# Substitutions in a minibinder against a PadR-like regulator

The target, from an Actinomycetes transcriptional regulator of the PadR-like family: MTLPTRLVLGVLLEDADRPRYGLELCRTTGLPSGTVHPILARLELRGWVCSEWEEVDPREQGRPRRRYYRLVPDAVPVAQTAVARAHRSLERLRRSADGA

The starting design, a 94-residue minibinder: SDPELRRLLKRFLAIYDRLADLLFQIMNAKSMKTWRRIRAEMLKAMKEFKEVYKEIRAKFPGRREIMAALNYVYGDMMAGAQEGIREEYERLMQ

Predicted structure:
């Protein structure tokens, strides 16, 4: 799991029941749209993320419809474990490299 | 706090950060020329990453918590780098 993927999953895991728009994920992670959207597509292919289009008329909103994303409920435990393990492992190495 | 272990871990983490940046770049590649250049840089960095990983494992096998973290971070990044190269090739060939 790459660092960008871990950041996206971390945001989704903070409130797993609340769907997130792609722009929200970009702003919260600090990652560009060109990085976030391919990550979401791969997570969706893996079956960890699902998405739906918002139910609004683009003409009424003055913009295209946006997709929102959330973790598949059955994938929440495995995603949480993977993110937590990746974070702890990297932090252990960083502390050990600094002599802590 | 072994100075040699700290030095090797710093190099390991520096290569990790470089691979993360190259993954970001390859995901944003717009041409096969750019993809080929980034892939070459990634393969070189992956080779260096493997060399440092093997050296740390060989010299400090008894450092169980560090080895467990090292194995996980190494395996995760290497799998992610290989997957990223393949997936972005497929995207550009569509």
């Amino acid at each position: 799991m790459t660092l960008p993927t871990r950041l996206v999953l971390g945001v989704l895991l903070e409130d797993a029941d609340r769907p997130r728009y792609g722009l929200e994920l970009c702003r919260t992670t600090g990652l560009p749209s060109g990085t976030v959207h391919p990550i979401l597509a791969r997570l969706e292919l893996r079956g960890w993320v699902c998405s739906e289009w918002e139910e609004v008329d683009p003409r009424e909103q003055g913009r295209p419809r946006r997709r929102y994303y959330r973790l598949v409920p059955d994938a929440v435990p495995v995603a949480q474990t993977a993110v937590a393990r990746a974070h702890r492992s990297l932090e252990r190495l960083r502390r050990s490299a600094d002599g802590a | 706090s072994d100075p040699e272990l700290r030095r090797l871990l710093k190099r390991f983490l520096a290569i990790y950060d470089r691979l993360a940046d190259l993954l970001f770049q390859i995901m944003n590649a717009k041409s096969m020329k750019t993809w080929r250049r980034i892939r070459a840089e990634m393969l070189k960095a992956m080779k260096e990453f493997k060399e440092v990983y093997k050296e740390i494992r060989a010299k400090f096998p008894g450092r169980r918590e560090i080895m467990a973290a090292l194995n996980y971070v190494y395996g995760d990044m290497m799998a992610g780098a290989q997957e990223g190269i393949r997936e972005e090739y497929e995207r550009l060939m569509q």

The site included a target helix running from Arg85 to Ala97, where Leu90 and Leu93 offered nonpolar surface among several arginines. The binder's first and third helices lay against it and also reached the target's N-terminus and the region around Thr35. All structures and outcomes were computed rather than measured, with each effect judged by comparing a variant's predicted interface with that of the working design, the best one so far.

1. In the S1Y/E87D variant, predicted recognition of the target was about equal to that of the starting design. Binder Ser1, in a loop, had grazed target Gly99, while Tyr1 found no lasting partner. In the third helix, the shorter Asp87 kept the salt bridge to target Arg42 but lost the packing against it. Neither substitution was kept.

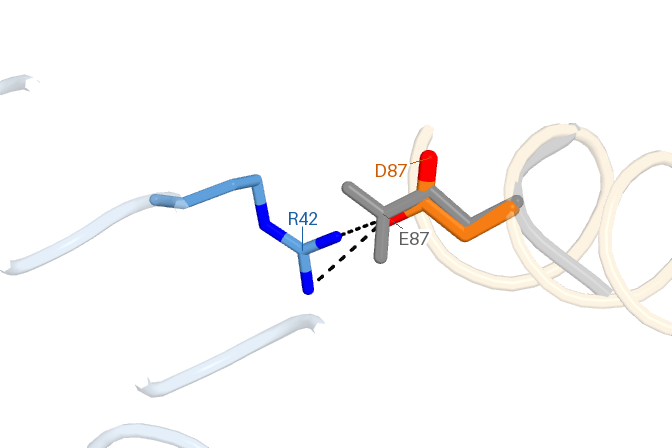
E87D beside target Arg42, with the old side chain gray, the new one orange and the target blue. Throughout, dashed lines are the polar contacts of just the one model drawn; the description keeps to bonds found in a majority of the models.

2. Y72F on the binder left modelled binding essentially flat. Like tyrosine, phenylalanine at this third-helix position rested against target Arg85, Ala86 and Ser89, suggesting that the hydroxyl added little. The working design retained Tyr72.

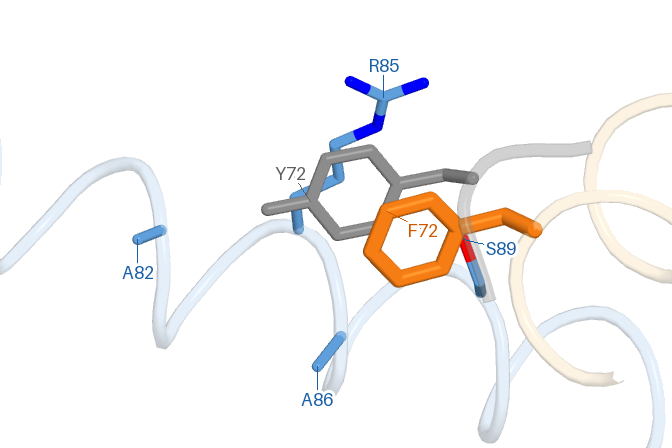
Y72F with target Ala82, Arg85, Ala86 and Ser89.

3. With L23F, the binder was predicted to hold the target about as tightly. In the first helix, the ring traded leucine's contact with target Thr2 for Leu3 and Pro4, and binder Phe24 reached target Leu7. The extra contacts brought no clear benefit, and Leu23 stayed.

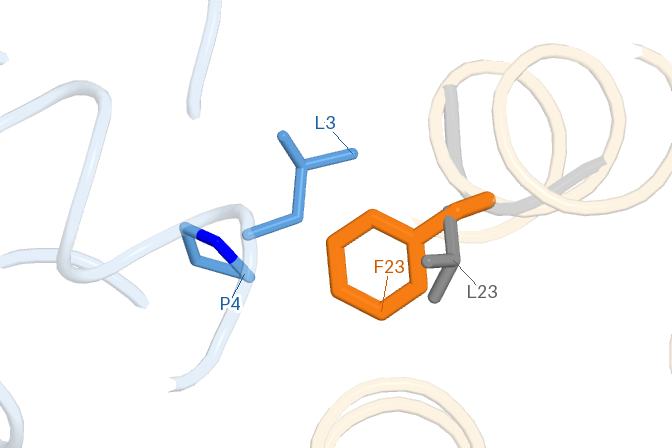
L23F beside target Leu3 and Pro4.

4. In the A20V variant, predicted recognition improved over the working design. Ala20, in the binder's first helix, had made no consistent contact, whereas valine reached target Leu3. Its two extra methyl groups probably filled a nonpolar gap. A20V was carried forward.

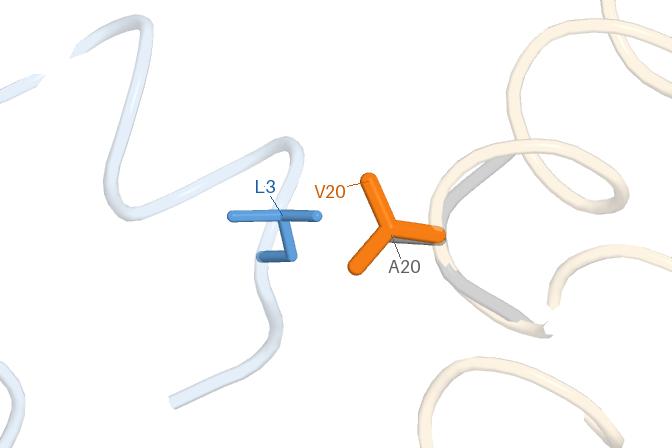
A20V beside target Leu3.

5. Y72D on the binder left computed binding roughly level. The ring's packing against target Arg85, Ala86 and Ser89 gave way to a salt bridge with Arg85 and a hydrogen bond to Ser89. Polar contacts apparently compensated for the lost surface, and the substitution was not adopted.

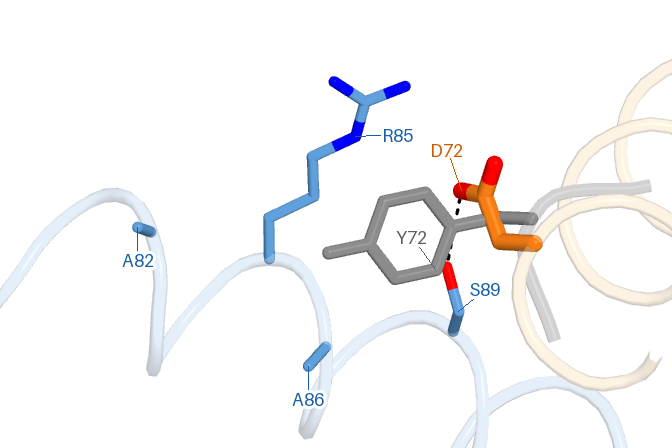
Y72D with target Ala82, Arg85, Ala86 and Ser89.

6. With R6L/A69H, the binder was expected to bind less tightly. Leu6, in the first helix, preserved arginine's contacts with target Ala97 and Gly99. His69, in the third, still met target Ser89, Arg92 and Leu93 and added a hydrogen bond to Ser89, but binder Tyr72 lost touch with that serine. Crowding by histidine was a possible cause, though the substitutions were not separated. Both were dropped.

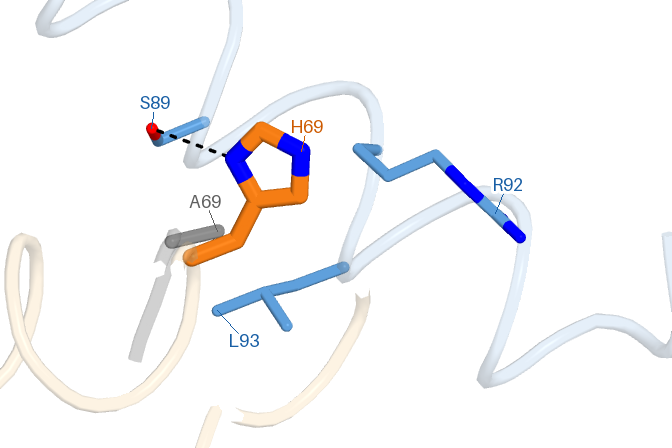
A69H among target Ser89, Arg92 and Leu93.

7. In the R6Y/A69M variant, predicted recognition was far poorer than in the working design. Binder Tyr6 added target Ser96 to its partners, binder Glu83 reached target Thr2, and Met69 kept alanine's neighbours. However, binder Phe12 and Leu70 both lost target Leu93, and Tyr72 lost target Ser89. The longer side chain at 69 may have wedged the helices apart. The pair was discarded.

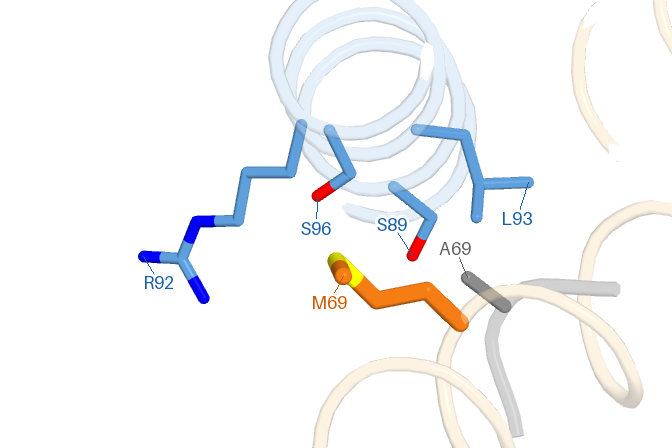
A69M among target Ser89, Arg92, Leu93 and Ser96.

8. N28H/Y72F on the binder sent modelled binding up. In the working design's first helix, Asn28 had only brushed target Pro32; histidine settled against it, as flat rings often do with proline. Phe72 kept tyrosine's contacts. Y72F alone had been neutral, which pointed toward His28, although that comparison predated Val20. Both substitutions were carried forward.

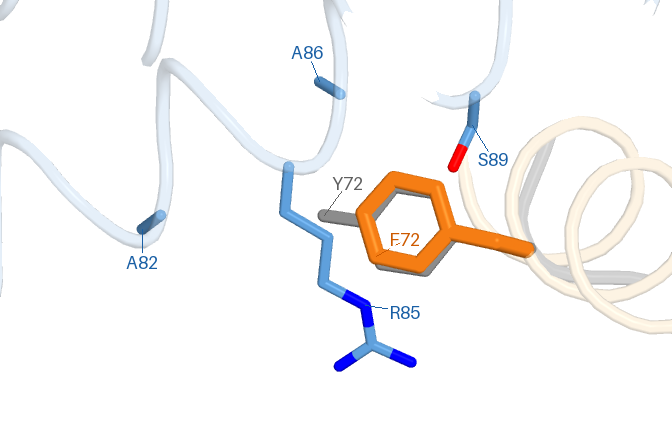
Y72F alongside target Ala82, Arg85, Ala86 and Ser89.

9. With A69K, the binder was predicted to bind less tightly. Lysine still touched target Ser89, Arg92 and Leu93, and binder Glu65 gained packing against Arg92, but binder Ile66 lost target Ser96. Here position 69 was changed alone. A positive charge near Arg92 may have hurt, but bulk would also account for the histidine and methionine variants. Ala69 stayed.

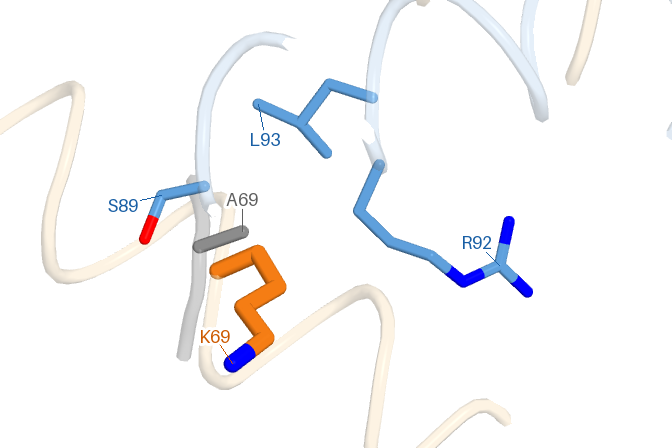
A69K among target Ser89, Arg92 and Leu93.

10. In the D17E/M27L variant, computed recognition was greatly improved. Both positions lay in the binder's first helix. Asp17 had paired with target Arg94 at the start but now scarcely reached it; glutamate, one methylene longer, formed the salt bridge. Leu27 touched only target Pro32, where methionine had also met Pro4, Leu31 and Thr35. Binder His28 gained target Leu31, and binder Glu83 hydrogen-bonded to target Thr2. Better charge pairing and an easier fit against the loop may both have contributed, and both substitutions were kept.

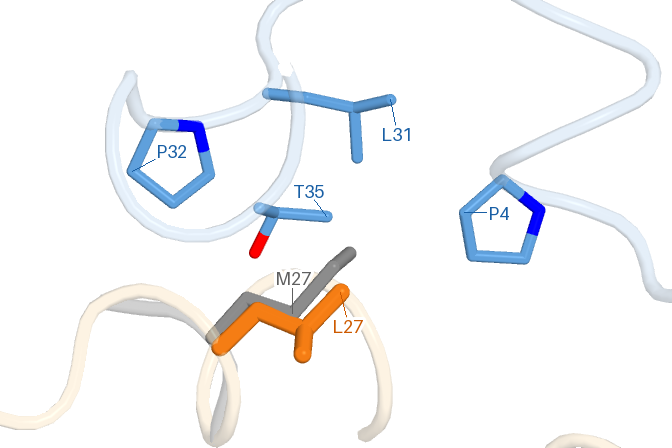
M27L with target Pro4, Leu31, Pro32 and Thr35.

11. H28I/L70I on the binder sent predicted binding sharply down. Ile28 held target Pro32 but lost Leu31, while Ile70, in the third helix, still met target Leu93. Binder Phe72 lost target Ser89, and binder Arg91 lost its packing and backbone hydrogen bond with target Gly34. Isoleucine branches close to the backbone, and at either position it might have shifted how the binder sat. Neither was retained.

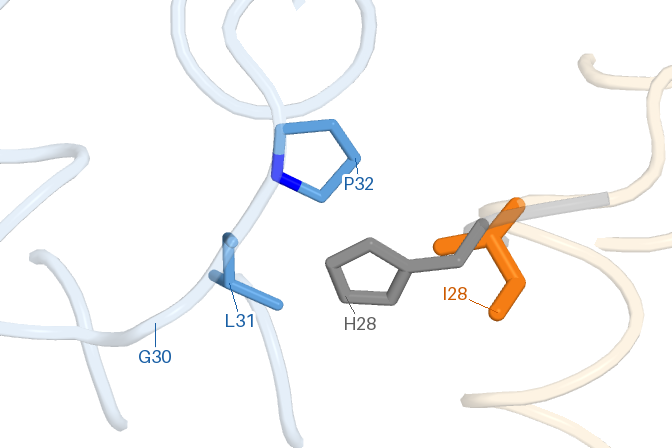
H28I beside target Gly30, Leu31 and Pro32.

12. With L9A, the modelled binder appeared to bind about as tightly. Alanine at this first-helix position still touched target Ser96 and Ala97, so leucine's bulk seemed dispensable. Binder Ile66 moved from target Ser96 to Arg92, and binder Arg63 came near that similarly charged arginine, without evident net cost. The working design kept Leu9.

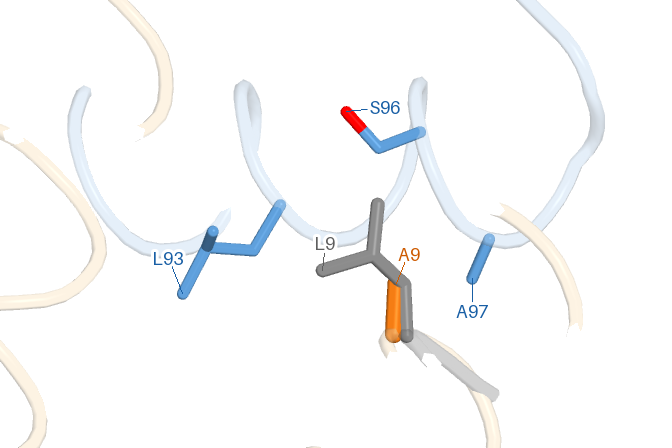
L9A with target Leu93, Ser96 and Ala97.

13. In the N71D variant, predicted recognition roughly matched that of the working design. Neither asparagine nor aspartate at this third-helix position engaged the target consistently, which probably explained why the new charge mattered little. Asn71 remained.

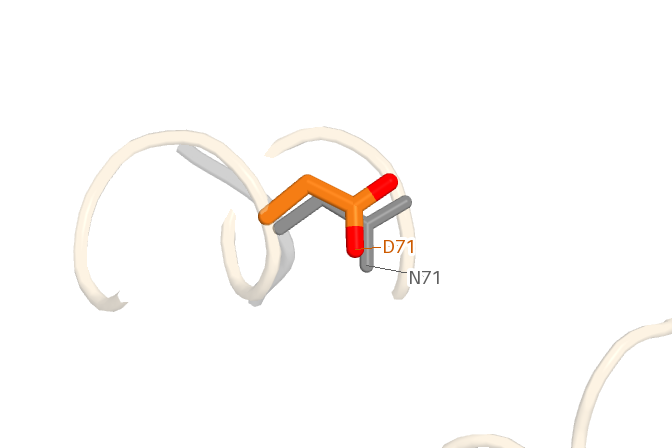
N71D, with no target residue near enough to be drawn.

14. L27Y/E65Y on the binder brought computed binding down. Tyr27 reached target Pro4 and Thr35 as well as Pro32, but binder Leu23 lost Pro4. In the third helix, Tyr65 lay against target Arg92 in place of glutamate's salt bridge. Either the lost charge pair or crowding near the prolines could have been responsible. Both substitutions were dropped.

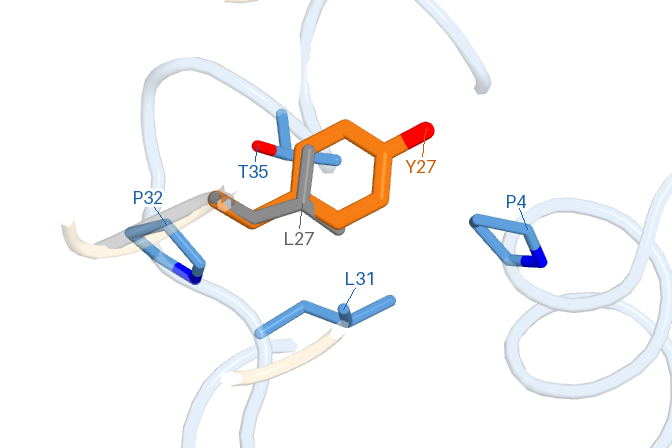
L27Y with target Pro4, Leu31, Pro32 and Thr35.

15. With R91P, the binder was expected to hold the target less tightly. Arg91, late in the third helix, had rested on target Gly34 and hydrogen-bonded to its backbone and to Thr35. Proline, which cannot donate such bonds and tends to disrupt helices, made no stable contact. Binder His28 also lost target Leu31, and binder Glu83 lost its bond to target Thr2, although Asp76 now touched that threonine. Arg91 stayed.

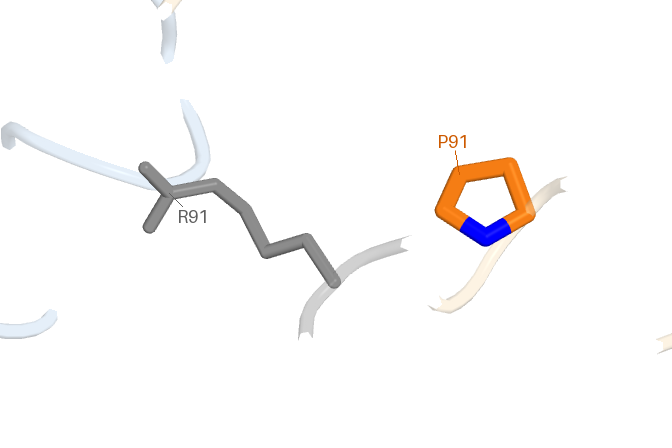
R91P, with no target residue within drawing distance.

16. In the L23K/R91A variant, predicted recognition was far poorer. Binder position 23 switched from target Pro4 to Leu3, and Ala91 gave up target Gly34 and Thr35. Binder Phe24, Leu27 and His28 lost target Leu7, Pro32 and Leu31 respectively, though Leu27 gained target Pro4 and Glu83 rested against target Thr2. The missing arginine plausibly hurt again, and a charge on this nonpolar patch may have added to the cost. The pair was discarded.

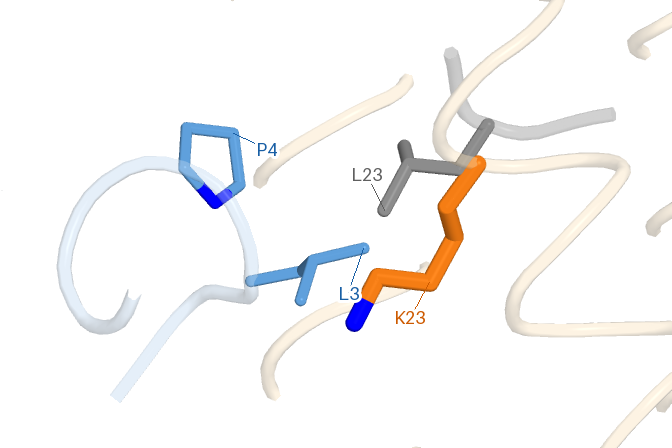
L23K beside target Leu3 and Pro4.

The best design carried D17E/A20V/M27L/N28H/Y72F. It was predicted to bind far better than the starting design, and its interface was modelled with confidence.

The final sequence: SDPELRRLLKRFLAIYERLVDLLFQILHAKSMKTWRRIRAEMLKAMKEFKEVYKEIRAKFPGRREIMAALNFVYGDMMAGAQEGIREEYERLMQ

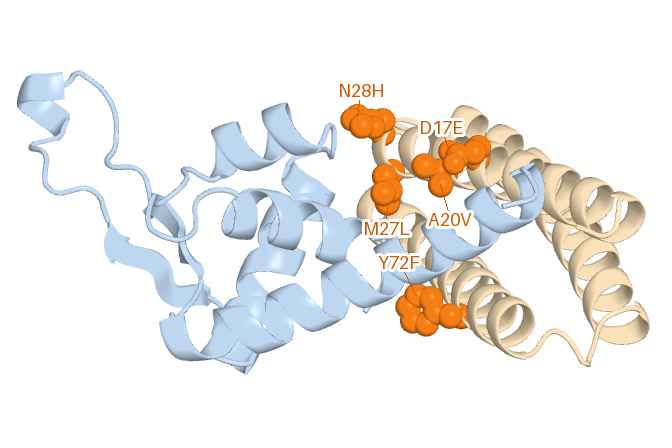
The final complex, with the target pale blue, the binder pale orange and side chains that differ from the start as orange spheres.

The predictions favored a binder that covered two nonpolar patches. Binder Phe12, Leu13, Tyr16, Ala69, Leu70 and Val73 enclosed target Leu90 and Leu93, with a small side chain preferred at 69. Binder Val20, Leu23, Phe24, Leu27 and His28 covered target Leu3, Pro4, Leu7 and the loop from Gly30 to Pro32. Valine at 20 helped on its own, whereas support for leucine at 27 and histidine at 28 came from paired substitutions.

Around these patches, the favored design placed glutamates at 17 and 65 opposite target Arg94 and Arg92, and a long hydrogen-bond donor, arginine, at 91 for target Gly34 and Thr35. Binder positions 9, 71 and 72 tolerated the replacements tried. The models argued against bulk at 69 and against removing Arg91. Less certainly, because they were tried only in pairs, lysine at 23, isoleucine at 28 or 70, and tyrosine at 27 or 65 were also choices to avoid.